User: What chemical problem does this site pose? The target is a SnoaL-like domain-containing protein from Sphingomonadaceae, and the binder is a nanobody.

Target sequence: MKSLSEIVSSFMGTFNVGDYEAMLEFISDTAVYIDPNGIEHKGRAAVGEALAPGFAVSDSKSHYEVTATMIDEDQSMGLVTWTLLITAPDETQSSIDGLDILHVRDGKIILKDAFCKANEIAVRQVA

Starting nanobody: DVQLVESGGGLVQPGGSLRLSCAASESIISKNIMAWYRQGPGEQRELVAVIFPSGLTFYADSVKGRFTISRDNAKNMVYLLMSNLRPEDTAVYYCNRWGRGPWGQGTQVTVSS

A model of the two together, with the target as the first chain:
Amino acid sequence: MKSLSEIVSSFMGTFNVGDYEAMLEFISDTAVYIDPNGIEHKGRAAVGEALAPGFAVSDSKSHYEVTATMIDEDQSMGLVTWTLLITAPDETQSSIDGLDILHVRDGKIILKDAFCKANEIAVRQVA
Amino acid sequence: DVQLVESGGGLVQPGGSLRLSCAASESIISKNIMAWYRQGPGEQRELVAVIFPSGLTFYADSVKGRFTISRDNAKNMVYLLMSNLRPEDTAVYYCNRWGRGPWGQGTQVTVSS
Repeated sequence: MKSLSEIVSSFMGTFNVGDYEAMLEFISDTAVYIDPNGIEHKGRAAVGEALAPGFAVSDSKSHYEVTATMIDEDQSMGLVTWTLLITAPDETQSSIDGLDILHVRDGKIILKDAFCKANEIAVRQVA
Repeated sequence: DVQLVESGGGLVQPGGSLRLSCAASESIISKNIMAWYRQGPGEQRELVAVIFPSGLTFYADSVKGRFTISRDNAKNMVYLLMSNLRPEDTAVYYCNRWGRGPWGQGTQVTVSS
């Protein structure tokens, strides 16, 4: 049985390898992905569709640099902080700092709660 | 132009305790992901503890069970309670909004007999 730390690191690694099917193997049937805009994607199919752009062939290149991983065994959660490095076709580089709170059950991701830093603060409507 | 000021560091024996304080110049603690970082001699600054607006907390493996991050939103303060201190905890400790600049001067913690 893989440790929570191993599950978290292996899952995050799929985004750099670009292995979409491996990423989906980590996703529970009933998982929820909350994207950085606060939108919920419920179920493996919806989660997969929402994450698929990150695995598509692109003229731009991206790389996630994990900057910290913090595990809470008692609550079965992991915090992963990262920097996403983007290299445009003209070699211009940009970066986005972000993090994910990952909830795990039975070796699978049941919640991916994503946050990104932005140049401007977005106010979302809550009702 | 938020300023964060760290205090409460000092010299302590192994096994001892300290409470670090982080005072913010504005009422921002409840709205931000707040974190403690530390930097030992010749080392990179590392994330030690995080507290989310929801109150959810996370810790680095090296300090789990020994350190507790907390906050007092009314006083605009973040705290780091450090227990069972080890020589390896010797570092300058910084409080920040999840790695956003600018960094304060930090507060020195030295653990030695």

Model: The binder has to cover a greasy stretch of strands, including the target's Met70, Met77, Leu79, Leu99 and Ile101, while accommodating charged neighbors such as Asp72, Asp97 and Lys117. Numbering runs sequentially along each chain, with no antibody scheme. All structures and binding effects here are computed, and none has been checked by experiment.

User: Round one is p.Phe58Glu/p.Trp98Tyr/p.Arg100Phe. In the binder's CDR2, Phe58 packs on the target's Met70, Met77, Gly78, Leu79 and Ile101. In CDR3, Trp98 lies against Thr81, Asp97, Gly98, Leu99 and Lys117, with a backbone hydrogen bond to that lysine, and Arg100 sits against the same like-charged lysine. What happens?

Model: The calculation disfavors the trio, and the starting design remains the current lead. No reliable pose emerges. Putting a charge on the greasy patch may be costly, but the three effects cannot be separated.

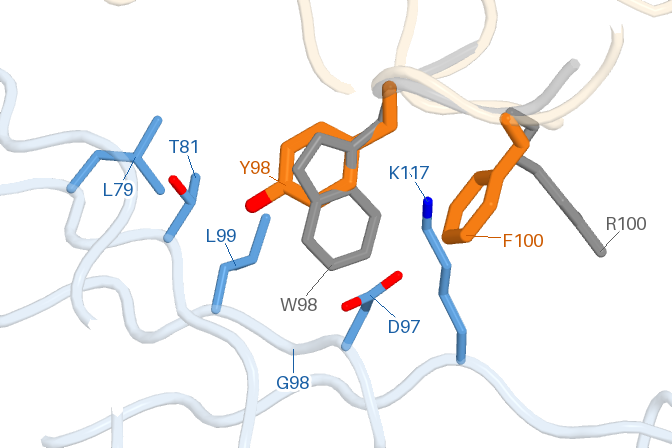
The binder's p.Trp98Tyr/p.Arg100Phe, overlaid on the earlier pose near Leu99 and Lys117, with old side chains gray, new ones orange and target residues blue. These views use one predicted model apiece and draw its polar contacts as dashes; the text counts only contacts that most of the models share.

User: What about p.Phe52Val? This CDR2 ring touches the target's Leu79, Leu99 and Ile101.

Model: It is predicted to boost binding and joins the current lead. Valine keeps only the Ile101 contact. Lost contacts do not explain a gain, though a smaller side chain may let neighboring residues settle better.

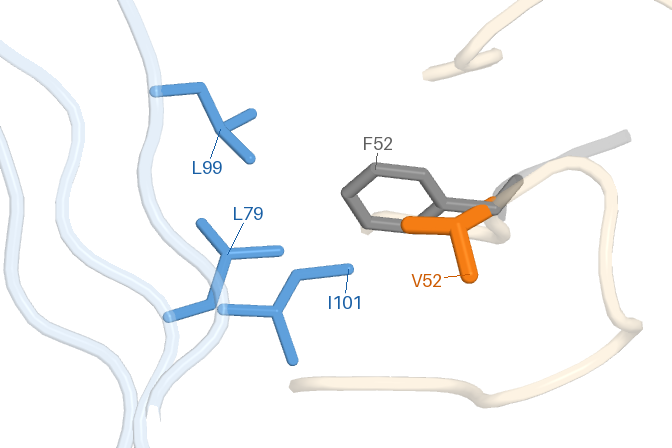
The binder's p.Phe52Val beside the target's Leu79, Leu99 and Ile101.

User: And p.Phe58Tyr? The ring now rests on the target's Met70, Met77, Gly78 and Leu79.

Model: That variant is far less likely to bind, by the model, and is set aside. It cannot be placed with confidence. Tyrosine adds only a hydroxyl, which may find neither room nor a partner on this nonpolar surface.

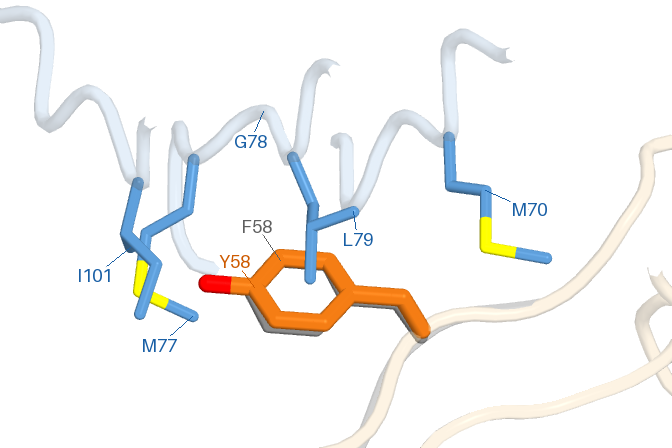
The binder's p.Phe58Tyr, overlaid on the earlier pose near the target's Met70, Met77 and Leu79.

User: How does p.Trp98Pro fare, replacing the indole that stretches from the target's Thr81 to Lys117?

Model: The calculation strongly disfavors it, so tryptophan stays. The pose is uncertain. Proline removes a broad packing surface and constrains the backbone, and either could unseat the loop.

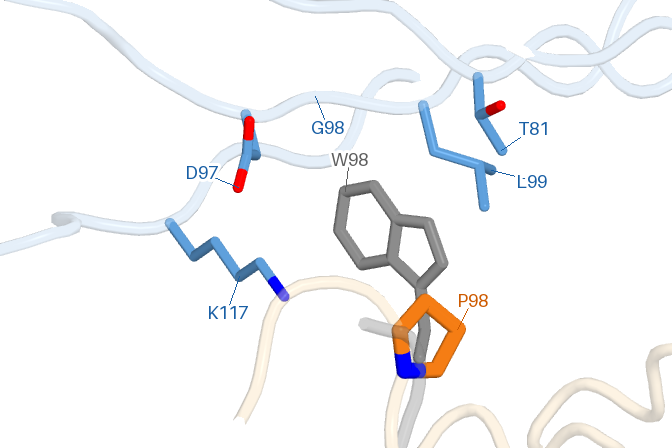
The binder's p.Trp98Pro, overlaid on the earlier pose near the target's Thr81, Leu99 and Lys117.

User: Next is p.Val50Ala/p.Phe58Leu/p.Tyr59Lys, all in CDR2. Val50 touches the target's Met70 and Leu79, Phe58 covers both plus Met77 and Gly78, and Tyr59 grazes Met70.

Model: Predicted binding falls sharply, and none is kept. There is no dependable pose. Shrinking two hydrophobic side chains over one patch plausibly leaves it poorly covered, although no single mutation can be blamed from this round.

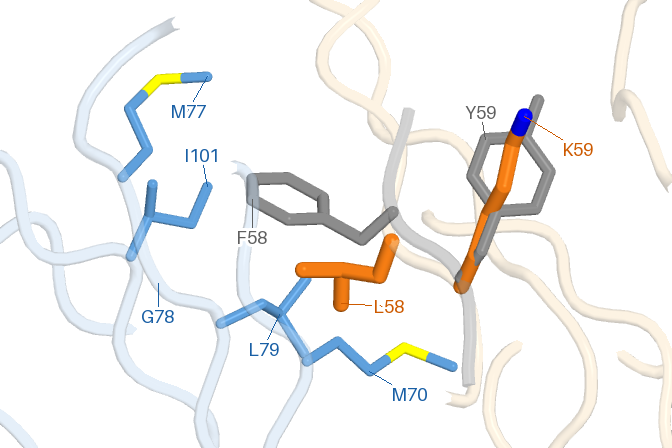
The binder's p.Phe58Leu/p.Tyr59Lys, overlaid on the earlier pose near the target's Met70, Met77 and Leu79.

User: What does p.Trp98Leu do, where the indole packs on the target's Thr81, Gly98 and Leu99?

Model: It is predicted to diminish binding greatly and is dropped. The model finds no convincing placement. Leucine is hydrophobic, but probably too small to span the same surface.

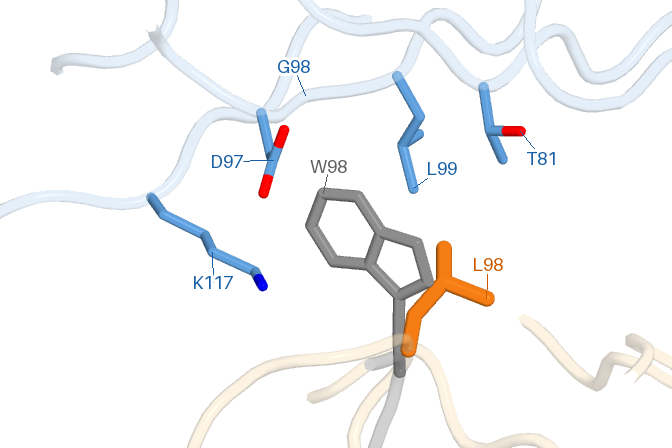
The binder's p.Trp98Leu with the target's Thr81, Asp97, Leu99 and Lys117.

User: And p.Trp98Tyr alone, against those same target residues?

Model: This too is heavily disfavored by the calculation, leaving the current lead unchanged. Its pose is unreliable. An aromatic ring is apparently insufficient, which suggests that the size and shape of the double ring matter.

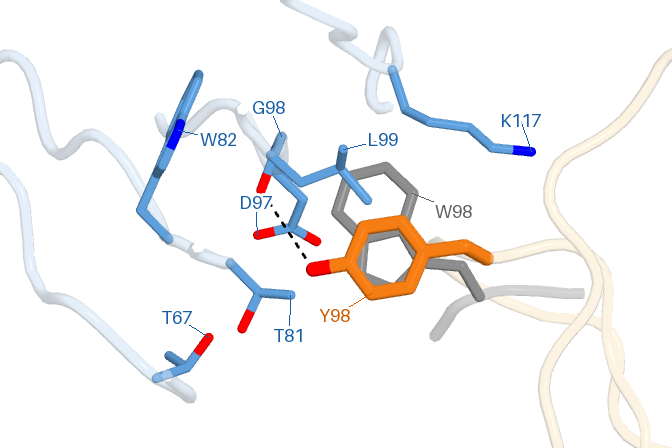
The binder's p.Trp98Tyr with the target's Thr81, Trp82, Leu99 and Lys117.

User: What about p.Gly99Asp in CDR3? The glycine only brushes the target's Lys117.

Model: The calculation favors it, and it is carried forward. Asp99 makes a backbone hydrogen bond to Lys117, although its charge lies near the target's like-charged Asp97. Replacing a flexible glycine may steady the loop enough to outweigh that repulsion.

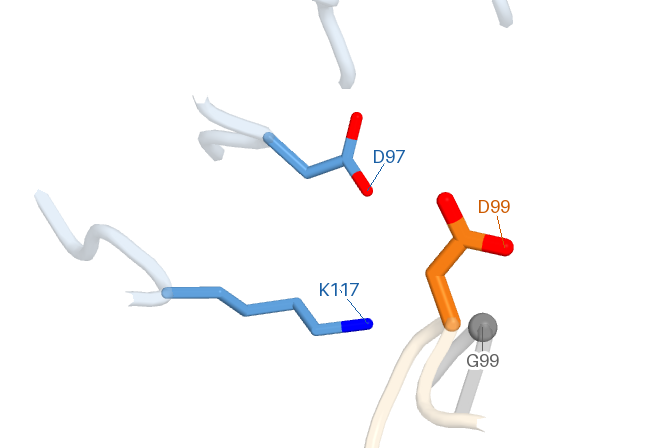
The binder's p.Gly99Asp with the target's Asp97 and Lys117.

User: Now p.Phe58Leu by itself. In the current lead, the ring contacts the target's Met70, Met77, Gly78, Leu79 and Ile101.

Model: By the model, this variant is much less likely to bind, so Phe58 remains. No trustworthy pose is found. A branched side chain probably cannot reproduce the flat face that phenylalanine lays across the strands.

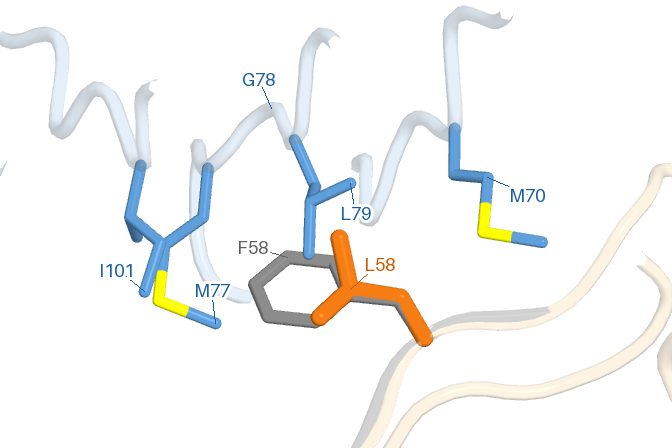
The binder's p.Phe58Leu, overlaid on the earlier pose near the target's Met70, Leu79 and Ile101.

User: And p.Phe58Asp, on that same patch?

Model: A large loss of binding is predicted, and the mutation is discarded. The binder has no well-defined position. A short carboxylate would give up the packing and shed water with little to compensate.

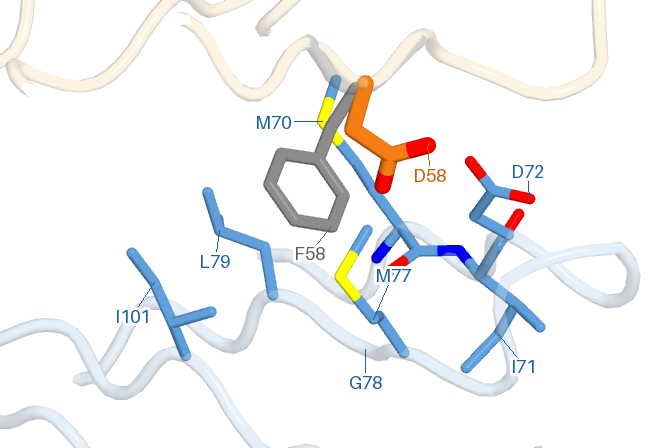
The binder's p.Phe58Asp, overlaid on the earlier pose near the target's Met70, Asp72 and Met77.

User: How about p.Leu56His? This CDR2 leucine packs on the target's Met77.

Model: The variant is more likely to bind, by the model, and becomes the current lead. Histidine still packs on Met77, so the contacts do not account for the gain. A more polar ring may suit this border of the patch, near the target's Gln75.

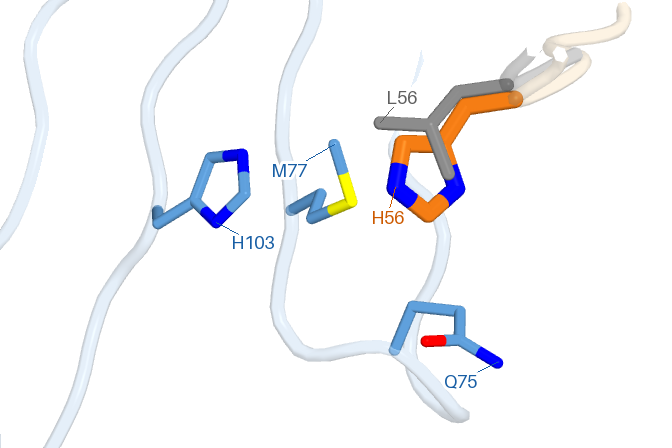
The binder's p.Leu56His with the target's Gln75, Met77 and His103.

User: What follows from p.Phe58Gly, with the ring now on the target's Met70, Met77, Gly78 and Leu79?

Model: It is strongly disfavored by the calculation and is not adopted. No credible pose results. Removing the side chain presumably leaves a gap over the hydrophobic patch and may loosen the binder's backbone.

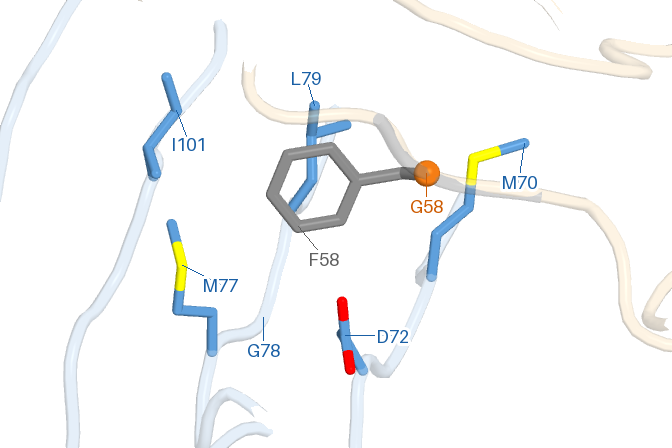
The binder's p.Phe58Gly, overlaid on the earlier pose near the target's Met70, Met77 and Leu79.

User: And p.Tyr59His, where tyrosine makes only glancing contact with the target's Met70?

Model: Predicted binding is essentially unchanged, and the current lead keeps tyrosine. Histidine grazes Met70 just as lightly, so this side chain seems to contribute little.

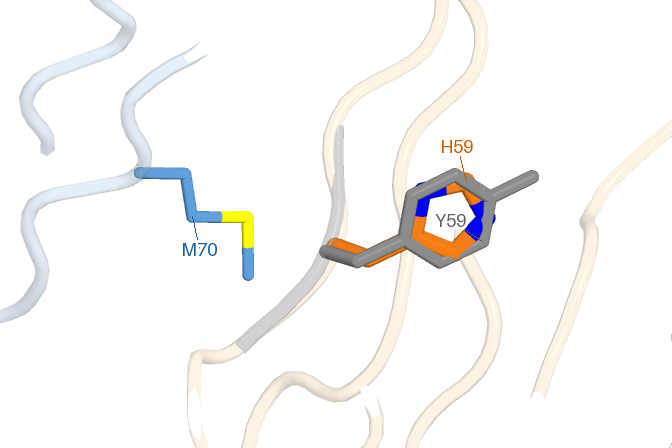
The binder's p.Tyr59His beside the target's Met70.

User: Next comes p.Trp98Tyr/p.Asp99Asn/p.Arg100Phe. Trp98 now touches the target's Phe115 as well as its earlier partners. Both Trp98 and Asp99 make backbone hydrogen bonds to Lys117, while Arg100 skims Lys117 and Ile121.

Model: Together they are predicted to diminish binding, and all are left behind. Tyr98 packs on the target's Thr81, Gly98 and Leu99 and hydrogen-bonds to the Gly98 backbone. Asn99 hydrogen-bonds to Asp97, and Phe100 brushes Lys117. The new bonds may not repay the narrower packing and the loss of both bonds to Lys117, though the individual effects are unresolved.

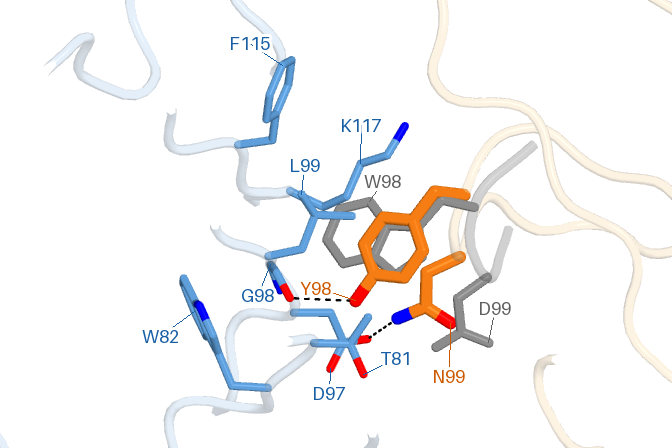
The binder's p.Trp98Tyr/p.Asp99Asn with the target's Asp97, Gly98, Phe115 and Lys117.

User: How does p.Phe58Leu do in the current lead, where the ring covers the target's Met70, Met77, Gly78 and Leu79?

Model: The calculation again disfavors it by a wide margin, so phenylalanine stays. This time there is a pose, and leucine touches the same residues. The list of partners therefore cannot explain the loss, and the difference probably lies in how closely each side chain fits.

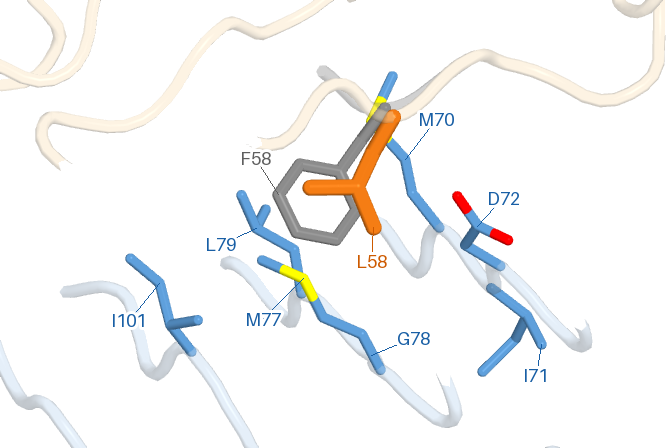
The binder's p.Phe58Leu with the target's Met70, Met77, Gly78 and Leu79.

User: What about p.Thr57Pro/p.Tyr59His/p.Arg100Asn? Thr57 in CDR2 grazes the target's Asp72, Tyr59 grazes Met70, and Arg100 lightly touches Lys117 and Ile121.

Model: This set is predicted to boost binding, and all three enter the current lead. Pro57, His59 and Asn100 only brush Asp72, Met70 and Lys117, respectively, so the contacts reveal little. Proline may stiffen CDR2, and asparagine removes a positive charge near Lys117. Neither is tested alone, while p.Tyr59His alone made no appreciable difference.

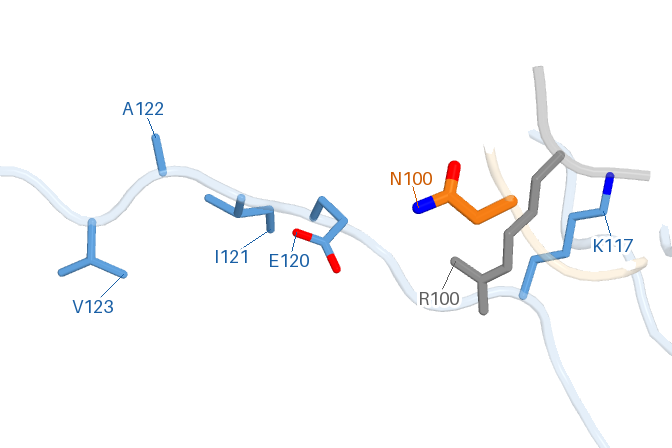
The binder's p.Arg100Asn with the target's Lys117, Glu120 and Ile121.

User: And p.Phe58Tyr in this background, with the ring still on the target's Met70, Met77, Gly78 and Leu79?

Model: It is far less likely to bind, by the model, and is not retained. The pose is again uncertain, consistent with a patch that accommodates a hydroxyl poorly.

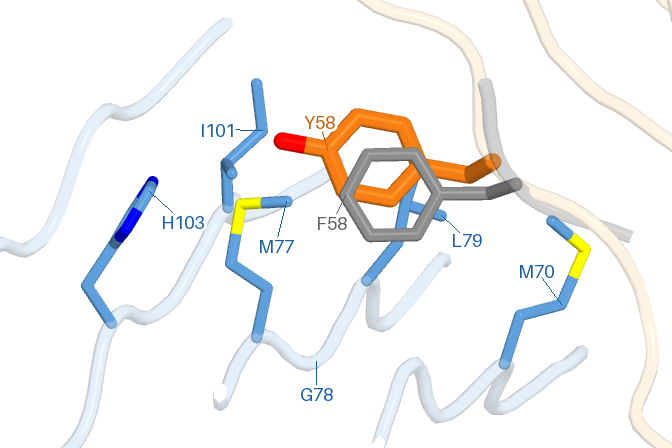
The binder's p.Phe58Tyr, overlaid on the earlier pose near the target's Met77, Leu79 and His103.

User: Which design comes out best overall?

Model: The one carrying p.Phe52Val/p.Leu56His/p.Thr57Pro/p.Tyr59His/p.Gly99Asp/p.Arg100Asn. The calculation favors it greatly over the start and models its interface with confidence.

Final nanobody: DVQLVESGGGLVQPGGSLRLSCAASESIISKNIMAWYRQGPGEQRELVAVIVPSGHPFHADSVKGRFTISRDNAKNMVYLLMSNLRPEDTAVYYCNRWDNGPWGQGTQVTVSS

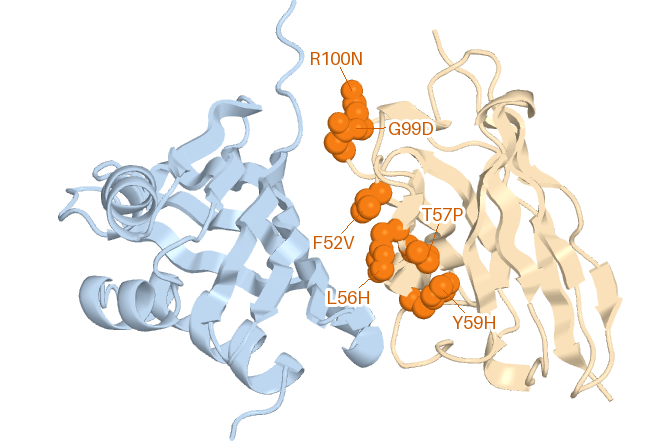
The whole final complex, with the target pale blue, the binder pale orange and side chains that differ from the start as orange spheres.

User: So what does this target want from a binder?

Model: The predictions favor two aromatic anchors. The binder's Phe58 lies across the target's Met70, Met77, Gly78 and Leu79. Its Trp98 covers Thr81, Asp97, Gly98, Leu99, Cys116 and Lys117, with a backbone hydrogen bond to the lysine.

Smaller hydrophobic side chains surround them. The binder's Leu47 and Val50 meet the target's Met70, Val50 also reaches Leu79, and Ile33 touches Leu99 and Phe115. At position 52, valine against Ile101 is preferred to phenylalanine.

Toward the edges, polar residues are favored. In the final model, the binder's His56 hydrogen-bonds to the target's Asp72 and packs on Gln75 and Met77. Its Lys64 bonds to the Ile71 backbone and forms a salt bridge with Glu73, while Asp99 rests on Lys117. Pro57, His59 and Asn100 are supported only as a group.

Above all, the predictions argue against replacing either anchor. Every variant tried at binder position 58 or 98 is disfavored, even when the substitute is hydrophobic or aromatic.